# A nanobody interface on a Tardiphaga DUF1488 protein

The surface covered by the nanobody spanned strands, loops and a helical stretch of its target, a DUF1488 domain-containing protein from an unclassified Tardiphaga. It offered a cluster of basic side chains, several hydrophobic patches and a scattering of acidic and polar groups.

Target sequence: MWKWTIKFDKAFEIPTYRVKANGLIVGTIRKLGTEWSWEVAFPGQTMPDECRGTRPTRDECQEAIRETVQALTKGMSRDEAIGMIVSGIYLT

Starting nanobody sequence: EVQLVESGGGLVQAGGSLRLSCAASGSIFSIYAMGWYRQAPGKQRVVVASISDDGEIYYSNSVKGRFTISRDNAKNTVYLQMNSLKPEDTAVYYCWLIGLGNILYWGQGTQVTVSS

This is the structural model for those sequences.
Amino acid sequence: MWKWTIKFDKAFEIPTYRVKANGLIVGTIRKLGTEWSWEVAFPGQTMPDECRGTRPTRDECQEAIRETVQALTKGMSRDEAIGMIVSGIYLT
Amino acid sequence: EVQLVESGGGLVQAGGSLRLSCAASGSIFSIYAMGWYRQAPGKQRVVVASISDDGEIYYSNSVKGRFTISRDNAKNTVYLQMNSLKPEDTAVYYCWLIGLGNILYWGQGTQVTVSS
């Protein structure tokens, strides 16, 4: 299935984490005071509002990102899903 | 702003080899991933290979075992070594880069033509 990893992104002042699926960045988690924001963001693509939100913990944000990516890739082969994730390449 | 320049394309006989290069320049702060896609006339674009900042590599099934992606982080350059080339590999090859903020950049492309 997907290999999920999370990596701290030291390029930002606020605590920011990149969520990766098979090495490709598919989402971002940021600390907003006492809550955490999450966002699924495929490279070069505008994502709908249901691809972002907030949760009380970082772990809950990770789960929201995983669930969202799995829903967006439902029924696809690995090659099809990777192609869609980087599909901004196809649209330009 | 980031610019990508591909080189190394050309005409080669089936069974031959080519090495593509793609150099990134400009305001590069962080490179999350680099890779290649190709597009043959009348076909959809296909991701050929990618390499992430932590070294994870992807190849499409059509090129596994024949193509090798690598990168030189000091030069912000990605390479595609293409061996055992087939006529169906004929396409324009574009490099792409995902940078800080998950921003996608791409190059102008380089033609690869494999004669039978």

All structures and effects described here came from computational prediction, and none was measured. Each trial was compared with the parent sequence, meaning the best design up to that point. Nanobody residues are numbered sequentially along the chain.

## CDR2 at Gly23 and the basic cluster

In the first trial, S52Q was predicted to weaken binding. The binder's Ser52, in CDR2, had rested against Gly23 of the target, whereas the glutamine variant could not be placed reliably. Glycine lets a partner approach the backbone closely, so a longer side chain may have lacked room.

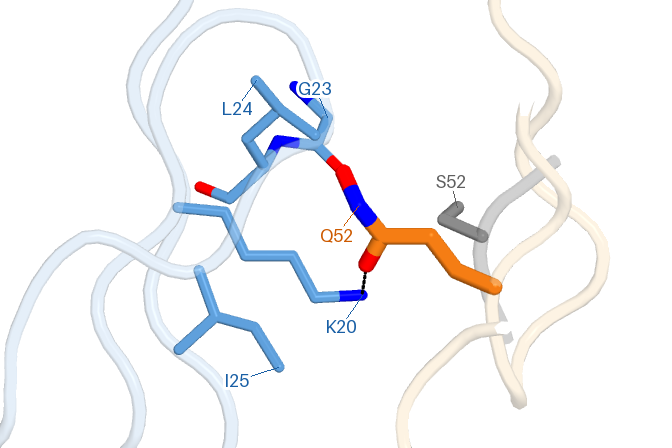
S52Q beside the target's Lys20, Gly23, Leu24 and Ile25, with the old side chain in gray, the new one in orange and target residues in blue. Throughout, dashed lines are the polar contacts of just the one model drawn; the discussion ignores those that don't recur across predictions.

S52L brought a large predicted loss, and its binding arrangement was also uncertain. Leucine is branched and cannot hydrogen-bond through its side chain, so either bulk or lost polarity could have spoiled the approach to the target's Gly23.

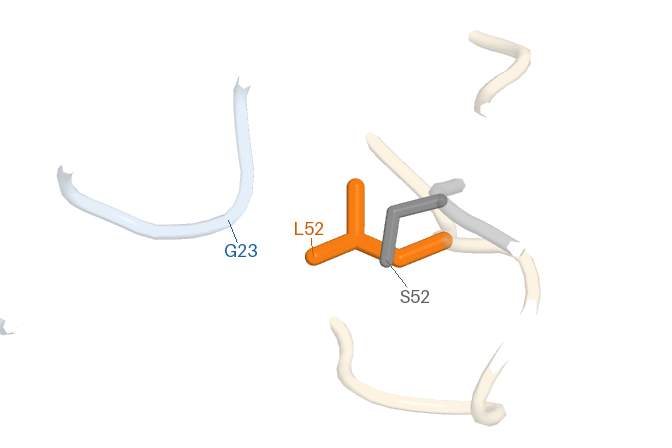
S52L near Gly23 of the target.

With D53Q, computed binding went down. The binder's Asp53 had formed salt bridges with the target's Lys7, Arg18 and Lys20. No dependable model of the mutant complex emerged, but a neutral amide would plausibly complement this positive cluster less well than a carboxylate.

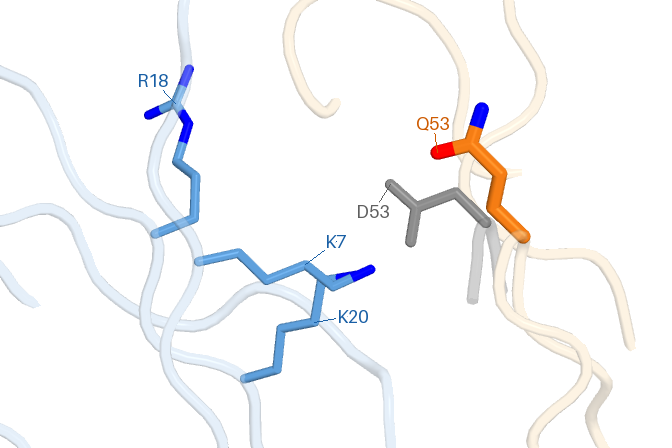
D53Q with the target's Lys7, Arg18 and Lys20.

## CDR1 and the end of CDR2

The double mutation Y32F/Y58N was predicted to strengthen binding and became the parent sequence. In CDR1, Tyr32 had hydrogen-bonded to the target's Asp9 and lain against Arg18 and Ile25; phenylalanine kept only the Ile25 contact. In CDR2, Tyr58 had hydrogen-bonded to the target's Asp79 and touched Ile82. Asparagine stayed against Ile82 but exchanged Asp79 for Asn22, hydrogen-bonding to both its side chain and its backbone. The binder's Glu56 also came against Asn22, while losing a hydrogen bond to the Gly23 backbone.

An amide can both donate and accept hydrogen bonds, which suits a partner such as Asn22, although this trial could not separate the two mutations.

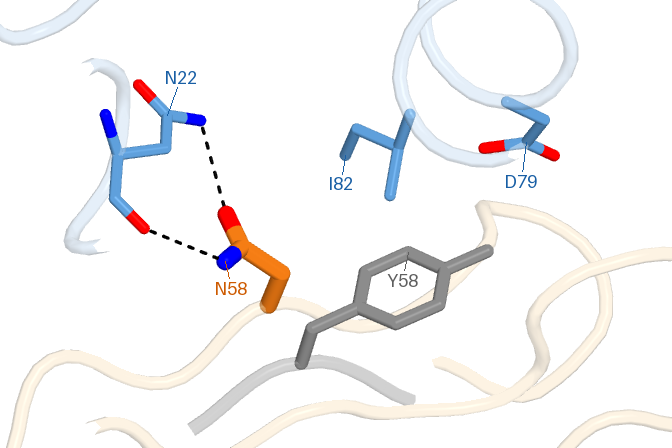
Y58N among the target's Asn22, Asp79 and Ile82.

Y59G was predicted to be harmless but offered no advantage, and it was not retained. The binder's Tyr59 only grazed the target's Asp79, as did glycine, while the neighbouring Ser60 gained a hydrogen bond to that aspartate. The ring apparently contributed little to the interface.

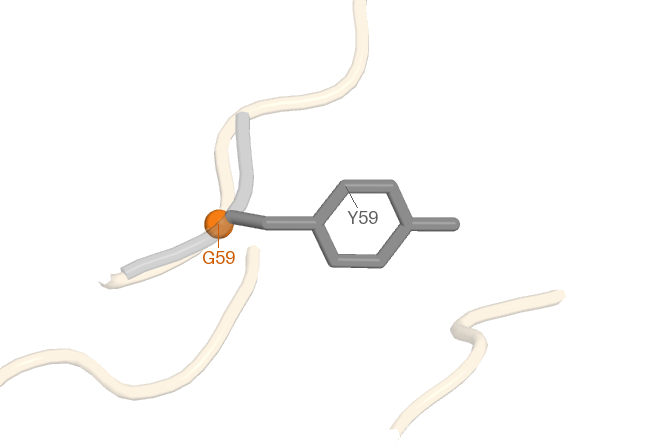
Y59G, with no target residue close enough to be drawn.

## CDR3 and its neighbouring loops

N102R was predicted to be harmful. In the parent sequence, Asn102 of CDR3 lay against the target's Pro43. Arginine instead touched Ala41 and hydrogen-bonded to its backbone, and the binder's Leu104 lost contact with the target's Val86. The new bond evidently did not make up for the lost packing, perhaps because a long, charged side chain was ill suited to this largely nonpolar patch.

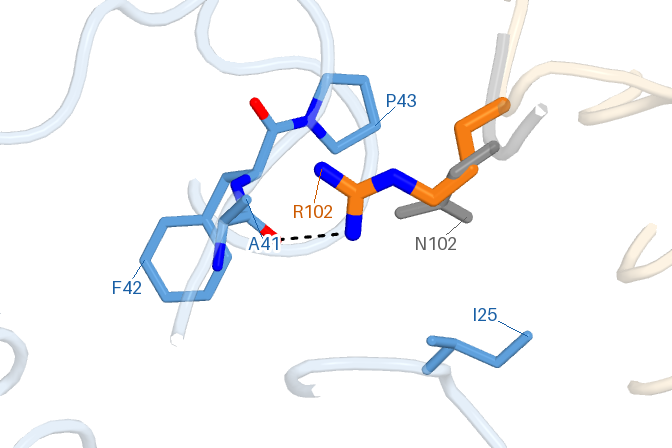
N102R with the target's Ile25, Ala41, Phe42 and Pro43.

Computed binding fell sharply with S52G, back in CDR2. Removing the side chain that met the target's Gly23 left no trustworthy arrangement of the complex. Since glutamine and leucine had also fared poorly, crowding could not be the whole explanation. Serine probably offered a close fit, with its hydroxyl perhaps steadying a loop that glycine would loosen.

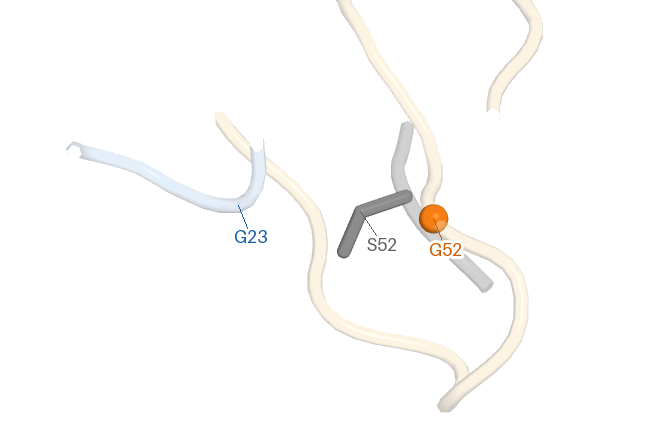
S52G opposite the target's Gly23.

W96L produced a large predicted loss. Trp96, at the base of CDR3, had packed against Val86 in a target helix, and the leucine variant's position on the target was unresolved. Leucine preserved hydrophobicity but may have lacked the breadth to fill the space of the indole ring.

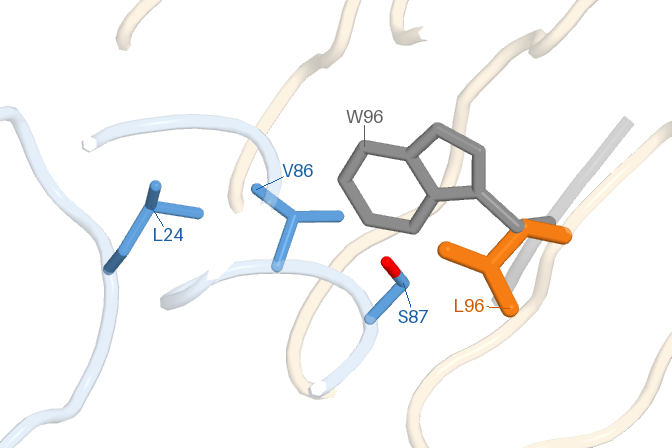
W96L near the target's Leu24, Val86 and Ser87.

I98F was predicted to weaken binding greatly. The binder's Ile98 had contacted the target's Pro43, and no credible complex was obtained with phenylalanine. A rigid aromatic ring may have been too large, or the wrong shape, for a space that held a branched aliphatic side chain.

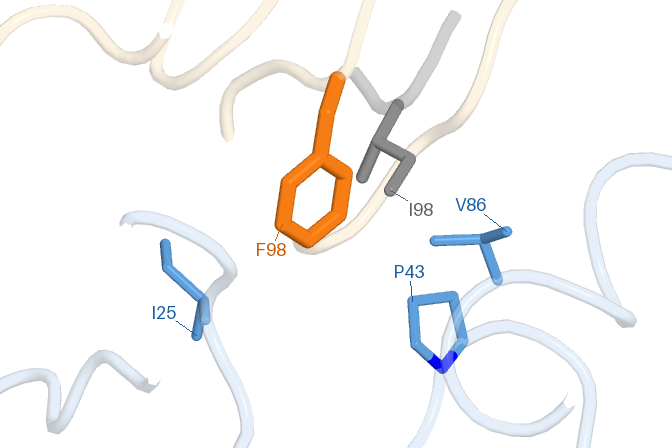
I98F with the target's Ile25, Pro43 and Val86.

For W96V, computed binding went far down. Valine is smaller still than leucine, and the modelling again failed to settle on a placement. Both replacements were consistent with a need for tryptophan's broad surface, whether to cover the target's Val86 or to support CDR3 itself.

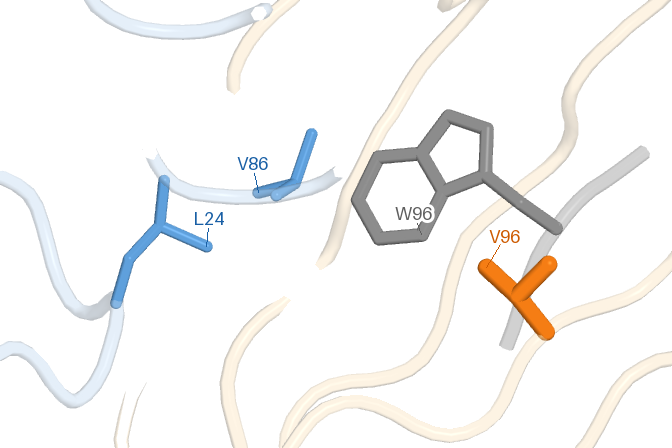
W96V beside the target's Leu24 and Val86.

F32I/I98W was predicted to be very harmful. The binder's Phe32 had lain against the target's Ile25, and its Ile98 against Pro43; the new contacts could not be assigned with confidence. Tryptophan at position 98 may have repeated the difficulty seen with phenylalanine, but removal of the ring at position 32 could also have been responsible.

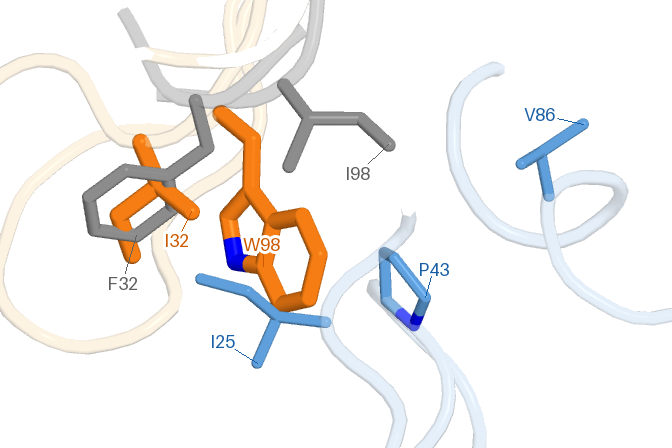
I98W, from the F32I/I98W variant, near the target's Ile25, Pro43 and Val86.

A large predicted loss accompanied D54S/N102Y. The binder's Asp54 had formed a salt bridge with the target's Lys20, and its Asn102 had touched Pro43. The pair removed a negative charge from CDR2 and put a bulky ring into CDR3. With the resulting structure in doubt and neither mutation tested alone, the cause remained open.

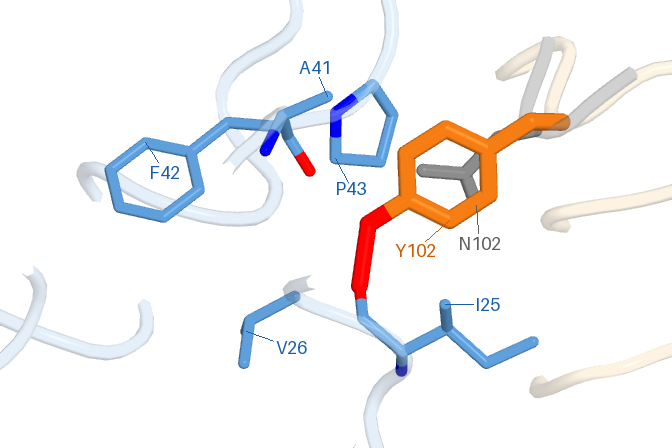
N102Y, from the D54S/N102Y variant, with the target's Ile25, Val26, Ala41, Phe42 and Pro43.

N102I gave a predicted gain and was carried into the parent sequence. Isoleucine kept the contact that asparagine had made with the target's Pro43 and also reached Ile25. A compact hydrophobic side chain seemed to bridge these nonpolar residues in a way that neither asparagine nor arginine had.

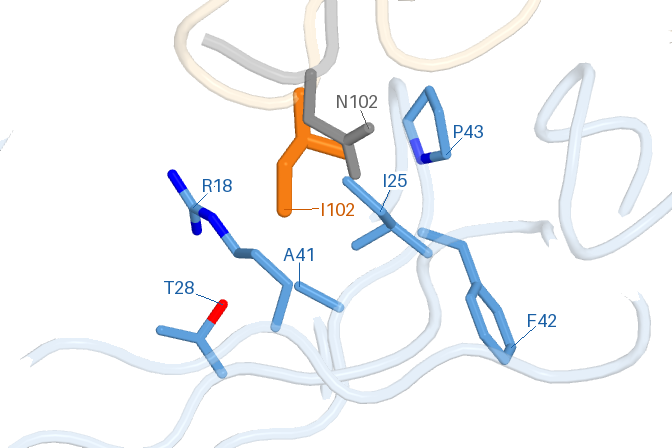
N102I among the target's Arg18, Ile25, Thr28, Ala41, Phe42 and Pro43.

## Contacts around Lys3, Asp9 and Phe12

E56D left computed binding essentially unchanged, so the parent sequence kept glutamate. Either acid at this CDR2 position formed a salt bridge with the target's Lys3 and lay against Asn22 and Gly23. The binder's Asp54 gained a salt bridge to the target's Lys7, without evident benefit. Side-chain length appeared to matter little when the charge was preserved.

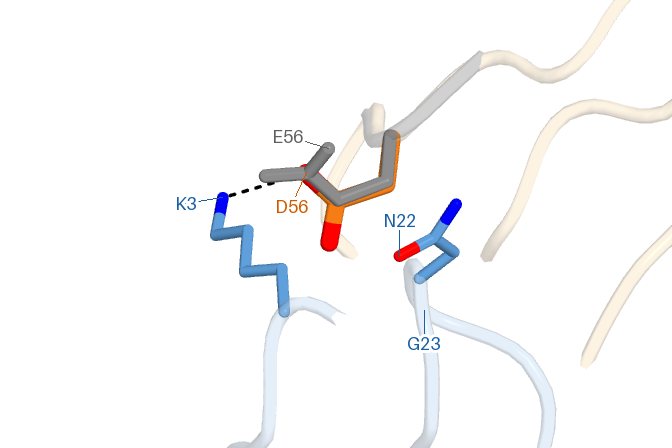
E56D with the target's Lys3, Asn22 and Gly23.

F32Y, which restored the original CDR1 residue, was predicted to be helpful and joined the parent sequence. Phenylalanine had contacted only the target's Ile25. Tyrosine kept that contact, lay against Asp9 and hydrogen-bonded to Asp9 and Arg18, while the binder's Leu100 regained contact with the target's Phe12. The hydroxyl probably suited this boundary between nonpolar and charged surface. The result also suggested that Y58N had driven the earlier predicted gain of Y32F/Y58N, although the backgrounds differed at position 102.

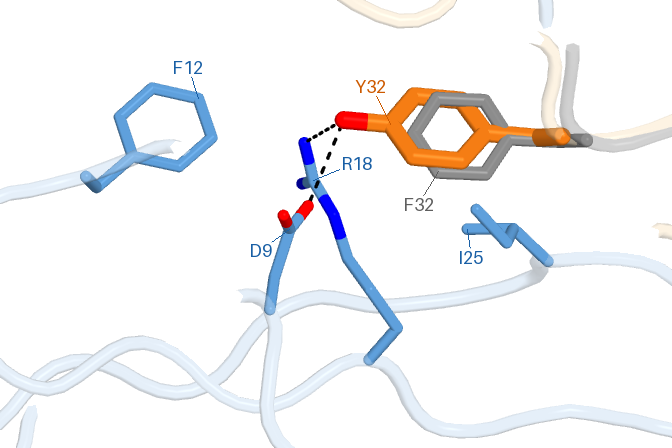
F32Y with the target's Asp9, Phe12, Arg18 and Ile25.

A33V/L100F was predicted to weaken binding and was discarded. In CDR1, valine packed against the target's Leu24, which Ala33 had scarcely reached. In CDR3, phenylalanine kept Leu100's contact with the target's Phe12 and added Ala11. Meanwhile the binder's Ile98, which in this parent lay against the target's Val86, shifted to Pro43. The added bulk may have displaced CDR3, but the contacts gave no clear explanation, and neither mutation could be singled out.

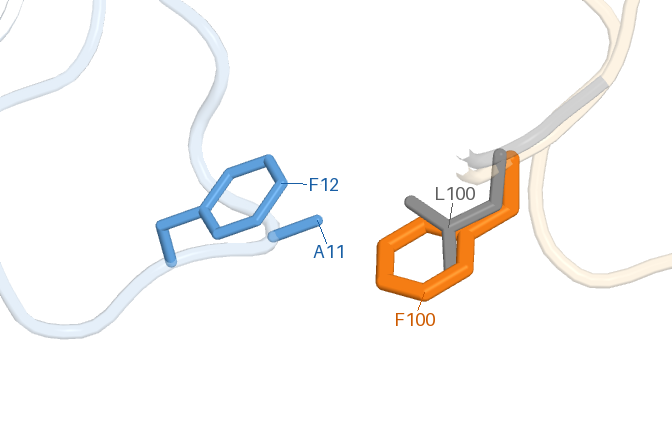
L100F, from the A33V/L100F variant, beside the target's Ala11 and Phe12.

## The final interface and the target's preferences

The best design overall differed from the start only by Y58N/N102I. Its computed binding was far stronger than that of the starting nanobody, and its interface was predicted with moderate confidence.

Final nanobody sequence: EVQLVESGGGLVQAGGSLRLSCAASGSIFSIYAMGWYRQAPGKQRVVVASISDDGEINYSNSVKGRFTISRDNAKNTVYLQMNSLKPEDTAVYYCWLIGLGIILYWGQGTQVTVSS

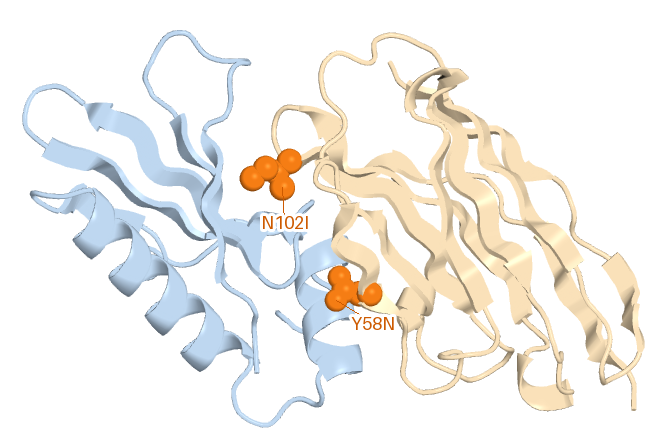
The whole final complex, with the target in pale blue, the binder in pale orange and the side chains that differ from the start as orange spheres.

On the polar side of the interface, the predictions favored an acidic CDR2, with Asp53 facing the target's Lys7 and Lys20 and either acid at position 56 facing Lys3. Asp54 also paired with Lys20, though its separate value was not established. They favored serine at position 52 against the target's Gly23, tyrosine at position 32 between Asp9, Arg18 and Ile25, and probably asparagine at position 58 against Asn22. The ring at position 59 appeared dispensable.

On the nonpolar side, they favored a closely fitted CDR3: Trp96 and Ile98 against the target's Val86, and Ile102 spanning Ile25 and Pro43, with Leu100 retained against Phe12. The changes to avoid, on this computed evidence, were neutralizing Asp53, enlarging or removing the side chain of Ser52, shrinking Trp96, and placing an aromatic ring at position 98 or arginine at position 102. Overall, the target appeared to reward matched charge and shape more than added bulk.